A binder for this site must cover exposed hydrophobic side chains while satisfying the polar groups scattered among them, on a surface built from helices, strands and loops. The target is a GIY-YIG nuclease family protein from Sphingobacterium, and the binder is a nanobody. Every structure and every effect on binding described here comes from computation, not experiment.

Target sequence: MNTYYIYISTDANRQFLQAGMTTDIQQIALLNRVVFLEMYTNQADAEKKLNELSFGRIVRERLVRKQNPNWLNLHLPIPNNKKAAVYA

Starting nanobody: QVKLQESGGGLVQPGGSLRLSCASSVPVNRSILNGWYRQAPGKQRELVAGISSGGHPNYADSVKGRFTISRDDAKNTVFLQMNSLTTEDTAVYYCNAVRVYRKDAFDYWGQGTQVTVSS

Residues are numbered sequentially along each chain, not by an antibody scheme, and all mutations are in the binder. In the starting model, CDR1, CDR2 and part of the framework lie against the target strand carrying L37, E38 and M39. CDR3 spans the target helix from I25 to A29 and the loop around H75 and L76.

The first mutant is N29R/H56T/V100T. N29 in CDR1 has no steady contact, H56 in CDR2 hydrogen-bonds to target E38, and V100 in CDR3 rests against target I28, A29 and H75. Following these mutations, predicted binding is enhanced, and all three are carried forward. R29 still lacks a partner, while T56 lies against target E38 and hydrogen-bonds to Q67. T100 meets target I25 and adds a hydrogen bond to H75. Threonine offers a hydroxyl on a valine-like shape, which may suit this partly polar spot, but no single mutation can be credited.

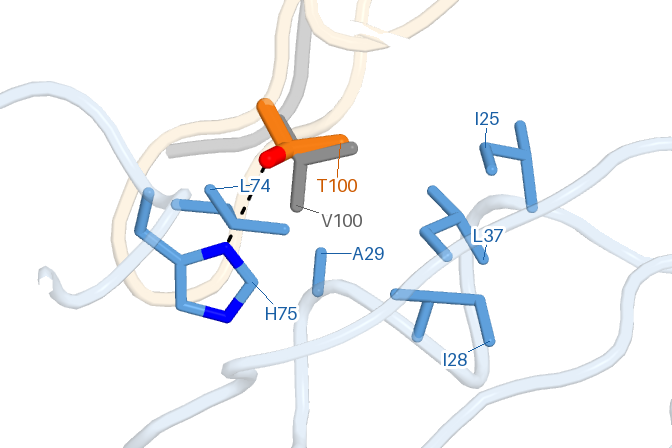
V100T, with the old side chain gray, the new one orange, and target residues including I25, A29 and H75 blue. Dashes in these pictures mark polar contacts in a single prediction; some don't hold up in repeat predictions, and the text doesn't count them.

S52T/S53N enlarges two CDR2 serines, the first touching target E38 and the second grazing target L74. The takeaway is that predicted binding deteriorates. T52 now meets target L37 and N53 meets target L74, but the framework loses its contacts with target M1. The larger side chains may disturb how the nanobody sits.

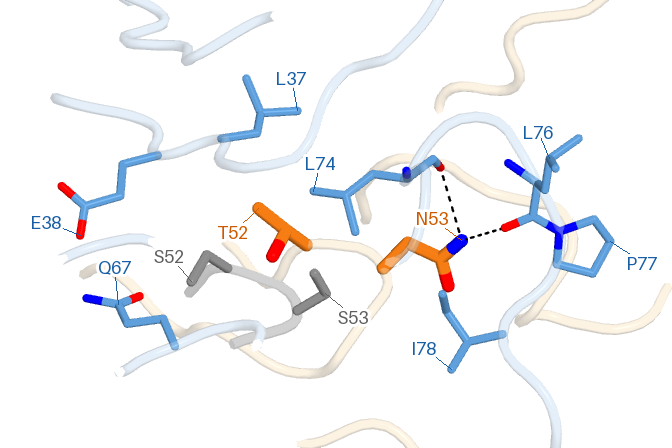
S52T/S53N beside target L37, E38, Q67 and L74.

In N34L/T100V/Y101R, the residues replaced are N34 in CDR1, which brushes target M39; T100, bonded to target H75; and Y101 in CDR3, which lies along target L76, P77 and I78. The combination appears to impair modelled binding severely. L34 remains marginal, V100 cannot make the side-chain hydrogen bond, and R101 hardly reaches the target. Removing an aromatic ring from a hydrophobic stretch of loop is a plausible part of the cost.

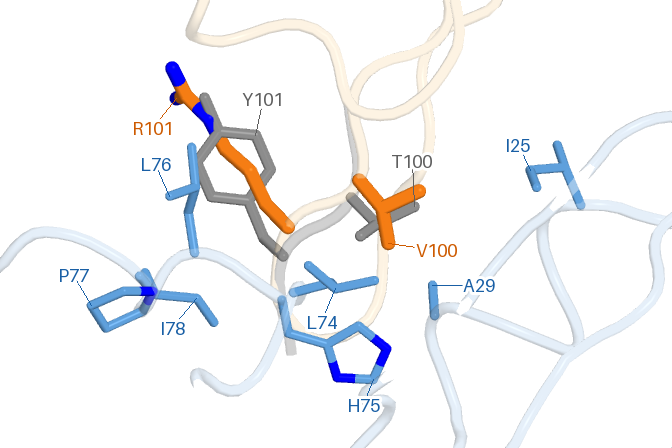
Y101R and T100V near target H75, L76, P77 and I78.

R30L/L33T/T100I changes T100 along with two CDR1 residues: R30, which touches target L76, and L33, which covers target Y5, L37, E38 and M39. Following these mutations, computed binding is reduced. The pose shifts, L30 meets target P77, and T33 retains only target M39. I100 makes neither of the threonine's hydrogen bonds, to target H75 and the L76 backbone. Both the thinner cover on the strand and the lost bonds could contribute.

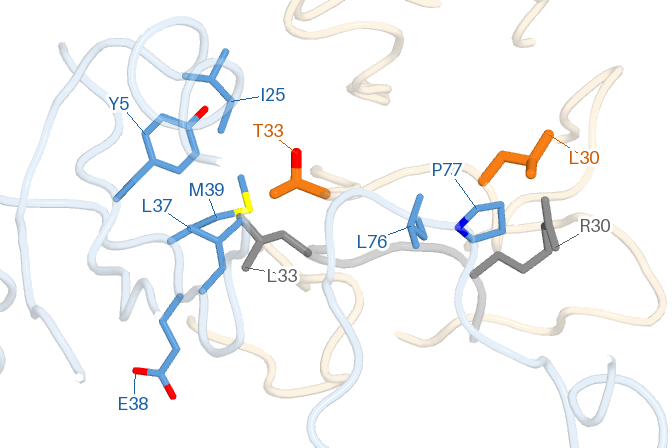
L33T and R30L with target Y5, L37, M39, L76 and P77.

F106L replaces a CDR3 phenylalanine that leans on A88, the last residue of the target chain. Here the prediction is that binding deteriorates. L106 finds no lasting contact, which suggests that leucine lacks the reach or breadth of the ring.

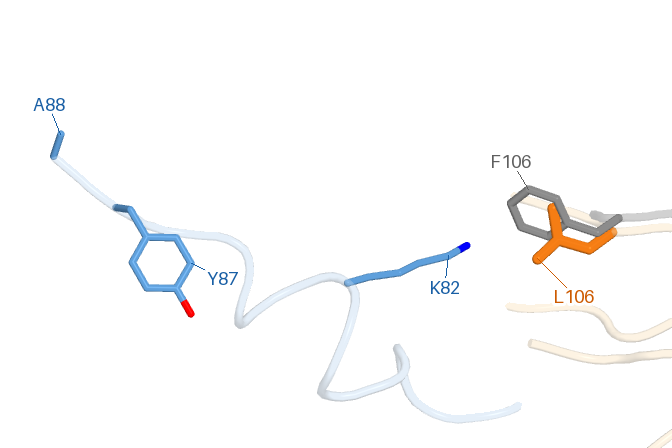
F106L near target K82, Y87 and A88.

T100M puts a long, flexible side chain where threonine touches target I25 and hydrogen-bonds to H75. It appears to have essentially no effect on predicted binding, and threonine stays. M100 gives up the side-chain hydrogen bond but spreads across target I28, A29, V34, L74 and H75. Broader nonpolar contact seems to make up for the lost polar interaction.

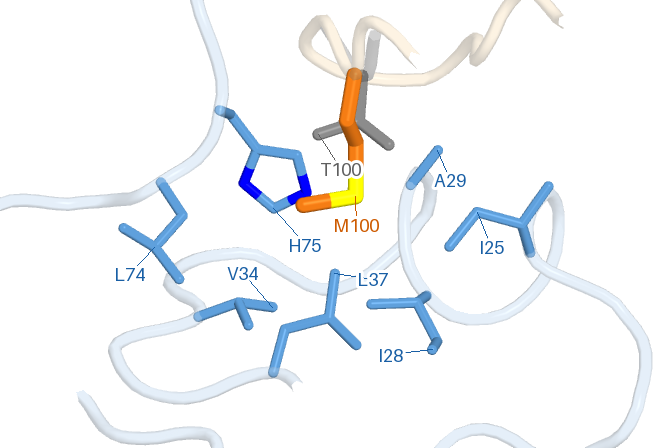
T100M among target I28, A29, V34, L74 and H75.

I32R/G50M replaces I32 in CDR1, seated on target L37 and L74, and G50 in CDR2, which just reaches target M39. Following this pair, predicted binding is greatly reduced. The nanobody can no longer be placed with confidence, so its new contacts are unknown. A charge between two leucines could be costly, as could a methionine where there was no side chain.

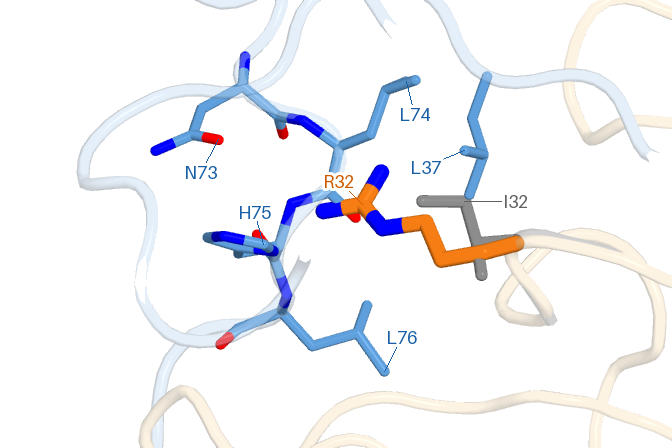
I32R laid onto the earlier design's pose, near target L37 and L74.

G54I/N58S alters CDR2, where G54 grazes target Q67 and N58 touches target Y40 while hydrogen-bonding to the M39 backbone. The takeaway is that predicted binding improves, and this becomes the best design so far. I54 rests on target N68 and L74, and S58 keeps the backbone bond. The pose shifts, and binder R29 now lies against target I78 and hydrogen-bonds to its backbone. The added hydrophobic surface and the new hold on the loop probably help, although the two mutations are not tested apart.

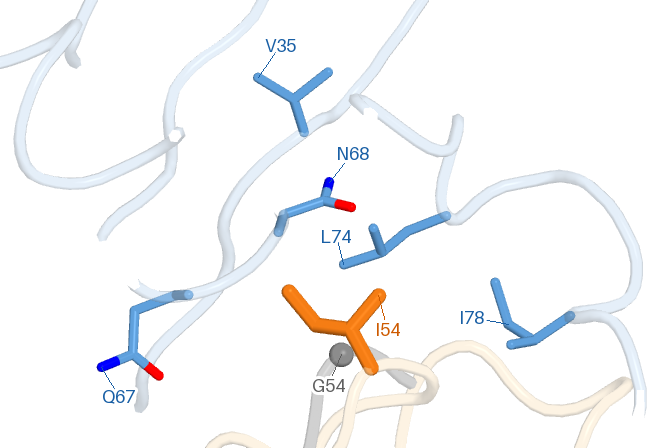
G54I near target Q67, N68, L74 and I78, with the old binder laid onto the new pose.

I32V/L33S/T100A shortens three side chains. I32 contacts target L37 and L74, L33 contacts target Y5, L37 and M39, and T100 now sits against target A29 and H75, still bonded to the histidine. The combination appears to impair computed binding severely, and no reliable pose emerges. Trimming all three probably leaves too little surface to seat the binder.

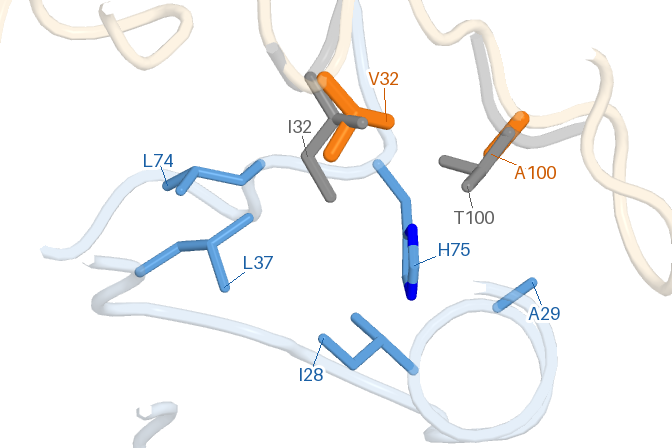
T100A and I32V laid onto the earlier design's pose, with target A29, L37, L74 and H75.

R29T/I54L/K103R involves all three CDRs. R29 holds target I78, I54 touches target N68 and L74, and K103 hydrogen-bonds to target Q26 and the L30 backbone. Following these mutations, predicted binding is reduced. L54 keeps the same partners, but T29 loses the side-chain bond to the target I78 backbone, and the backbone of R103 no longer bonds to target Q26. These missing hydrogen bonds may account for the decline.

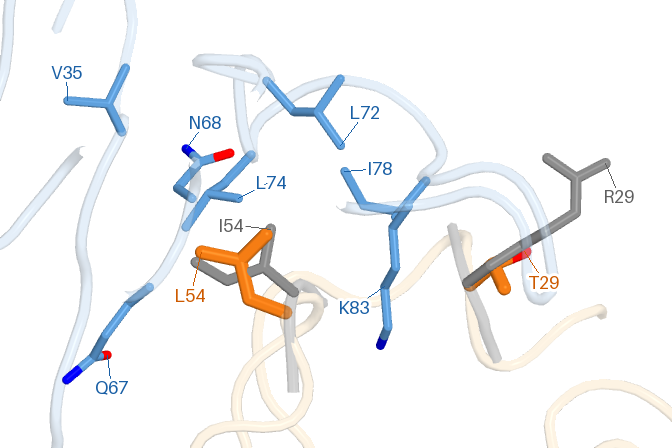
I54L and R29T with target N68, L72, L74 and I78.

T100S removes one methyl group from the residue lying against target A29 and H75. The computed verdict is that binding deteriorates sharply. S100 hydrogen-bonds to the target H75 backbone but loses the packing, and binder R29 loses much of its hold on target I78. Since methionine was tolerated here in the earlier pose, the likely lesson is that this position needs nonpolar bulk and that a hydroxyl alone is insufficient.

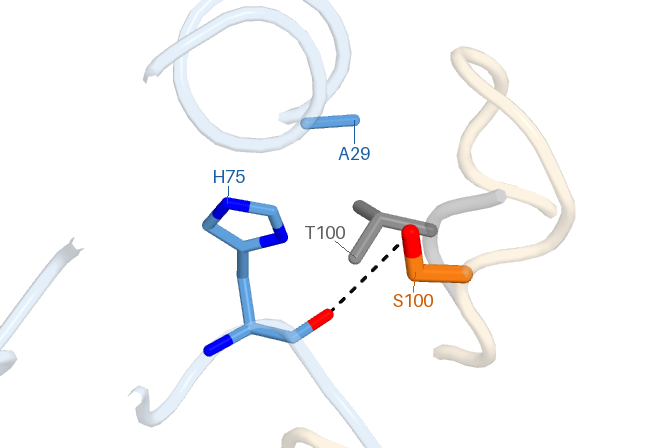
T100S beside target A29 and H75.

I32F/I54L/S58T preserves the broad chemical class of each residue. I32 touches target L37 and L74, I54 touches target N68 and L74, and S58 bonds to the target M39 backbone. The set appears to impair predicted binding greatly. L54 and T58 keep their partners, while F32 also reaches target I25, I28 and H75, and framework L47 trades target M39 for T3. The contacts do not readily explain so large a loss, though the ring may crowd its site.

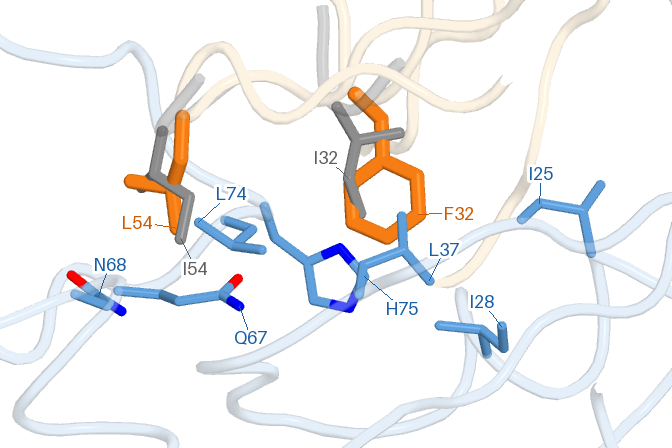
I32F and I54L among target I25, I28, L37, N68, L74 and H75.

A105L enlarges a CDR3 alanine that touches target I25 and hydrogen-bonds through its backbone to target Q26. Following this mutation, modelled binding is greatly reduced. L105 contacts target I25, Q26 and A29, but the backbone bonds from binder positions 103 and 105 to target Q26 both disappear. Leucine probably props the CDR3 backbone away from the helix.

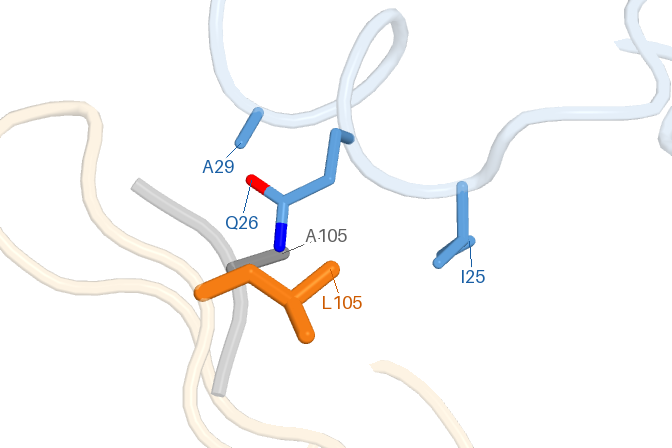
A105L against target I25, Q26 and A29.

In R30E/I54Y/D104L, the outgoing R30 touches target P77, I54 touches target N68 and L74, and D104 in CDR3 skims target Q26 and A29. The takeaway is that predicted binding deteriorates. E30 and L104 keep much the same contacts, and Y54 extends to target L72 and I78. However, binder S58 stops packing against target M39, and binder K103 loses its bond to target Q26. Those losses may outweigh the added surface.

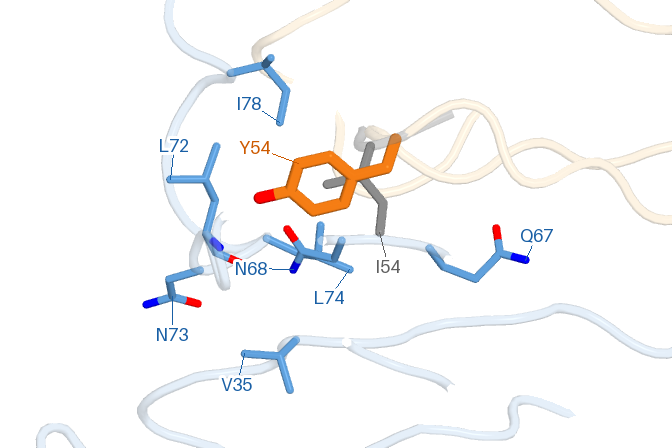
I54Y with target N68, L72, L74 and I78.

G50S/P57Q/T100N changes G50 and P57 in CDR2, which lightly touch target M39 and E38 respectively, and T100, which contacts target A29 and H75. It appears to impair modelled binding severely. S50 stays marginal, Q57 has no steady partner, and N100 touches target H75 without a hydrogen bond. The pose shifts and binder R29 lets go of target I78. The resemblance to T100S hints that asparagine is too polar here, though the other mutations may contribute.

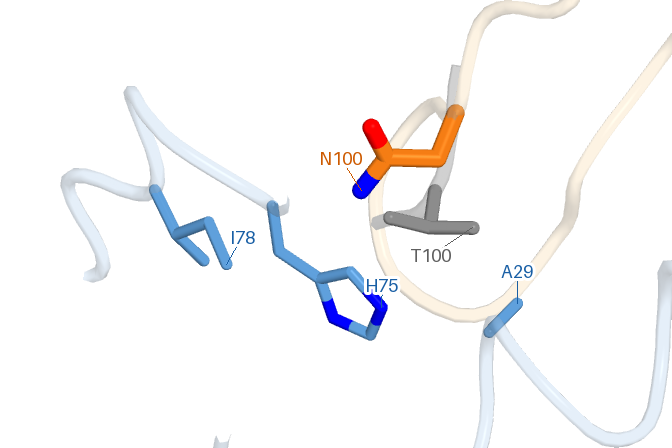
T100N near target A29, H75 and I78.

D104R reverses the charge of the CDR3 residue at the fringe of target Q26 and A29. Following this mutation, predicted binding is enhanced, and R104 joins the best design so far. Arginine touches the same residues just as lightly, so direct contacts do not explain the gain. A longer-range electrostatic effect or a change in the loop's preferred shape is possible.

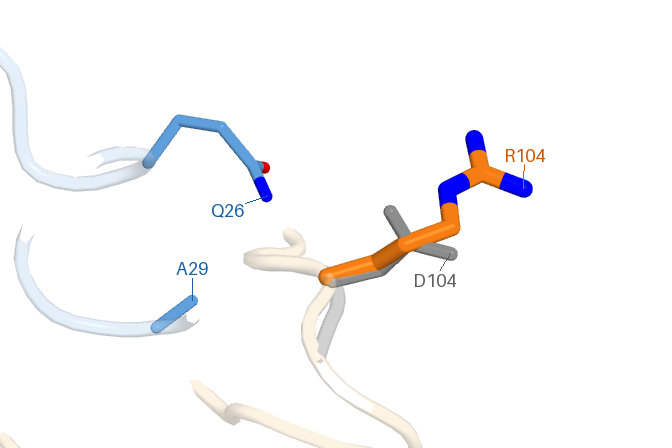
D104R beside target Q26 and A29.

S58T/A105L enlarges S58, bonded to the target M39 backbone, and A105, which touches target I25 and bonds to Q26. Here the prediction is that binding deteriorates sharply. T58 still touches target M39 and L105 touches target I25 and Q26, but both hydrogen bonds are gone. A105L alone was already very costly, so it is the likelier cause.

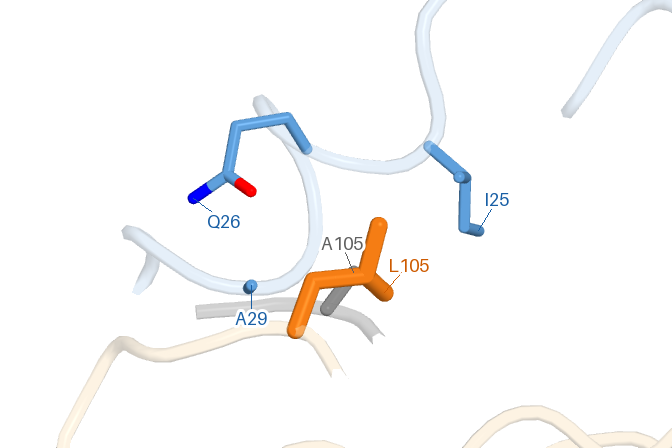
A105L with target I25, Q26 and A29.

The best design overall is N29R/G54I/H56T/N58S/V100T/D104R. It has a confidently modelled interface and is predicted to bind far better than the starting nanobody.

Final sequence: QVKLQESGGGLVQPGGSLRLSCASSVPVRRSILNGWYRQAPGKQRELVAGISSIGTPSYADSVKGRFTISRDDAKNTVFLQMNSLTTEDTAVYYCNAVRTYRKRAFDYWGQGTQVTVSS

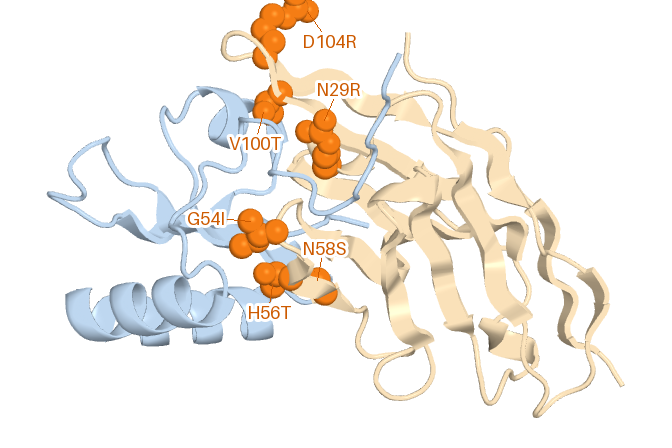
The final complex, with the target pale blue, the binder pale orange, and side chains that differ from the start as orange spheres.

For this target, the predictions favor medium-sized aliphatic side chains on the hydrophobic surface: binder I32 on target L37 and L74, binder L33 on target Y5, L37 and M39, and binder I54 on target N68, L72 and L74. Hydrogen bonds surround them, from binder R29 to the target I78 backbone, T56 to target Q67, S58 to the target M39 backbone, and K103 to target Q26, L30 and N32. These preferences come from combined mutations, so each is less certain than the overall pattern.

Single mutations give clearer guidance in CDR3. Binder position 100 favors a side chain that can pack against target A29 and H75, either threonine with its hydrogen bond or methionine with its greater reach. Arginine is favored over aspartate at 104, alanine over leucine at 105, and phenylalanine over leucine at 106. The predictions argue against serine at 100, bulk at 105 and, more tentatively, shrinking 32 and 33, placing a charge or ring at 32, or removing the ring at 101. They also suggest that extra contact is a poor bargain when it costs the backbone hydrogen bonds to target Q26.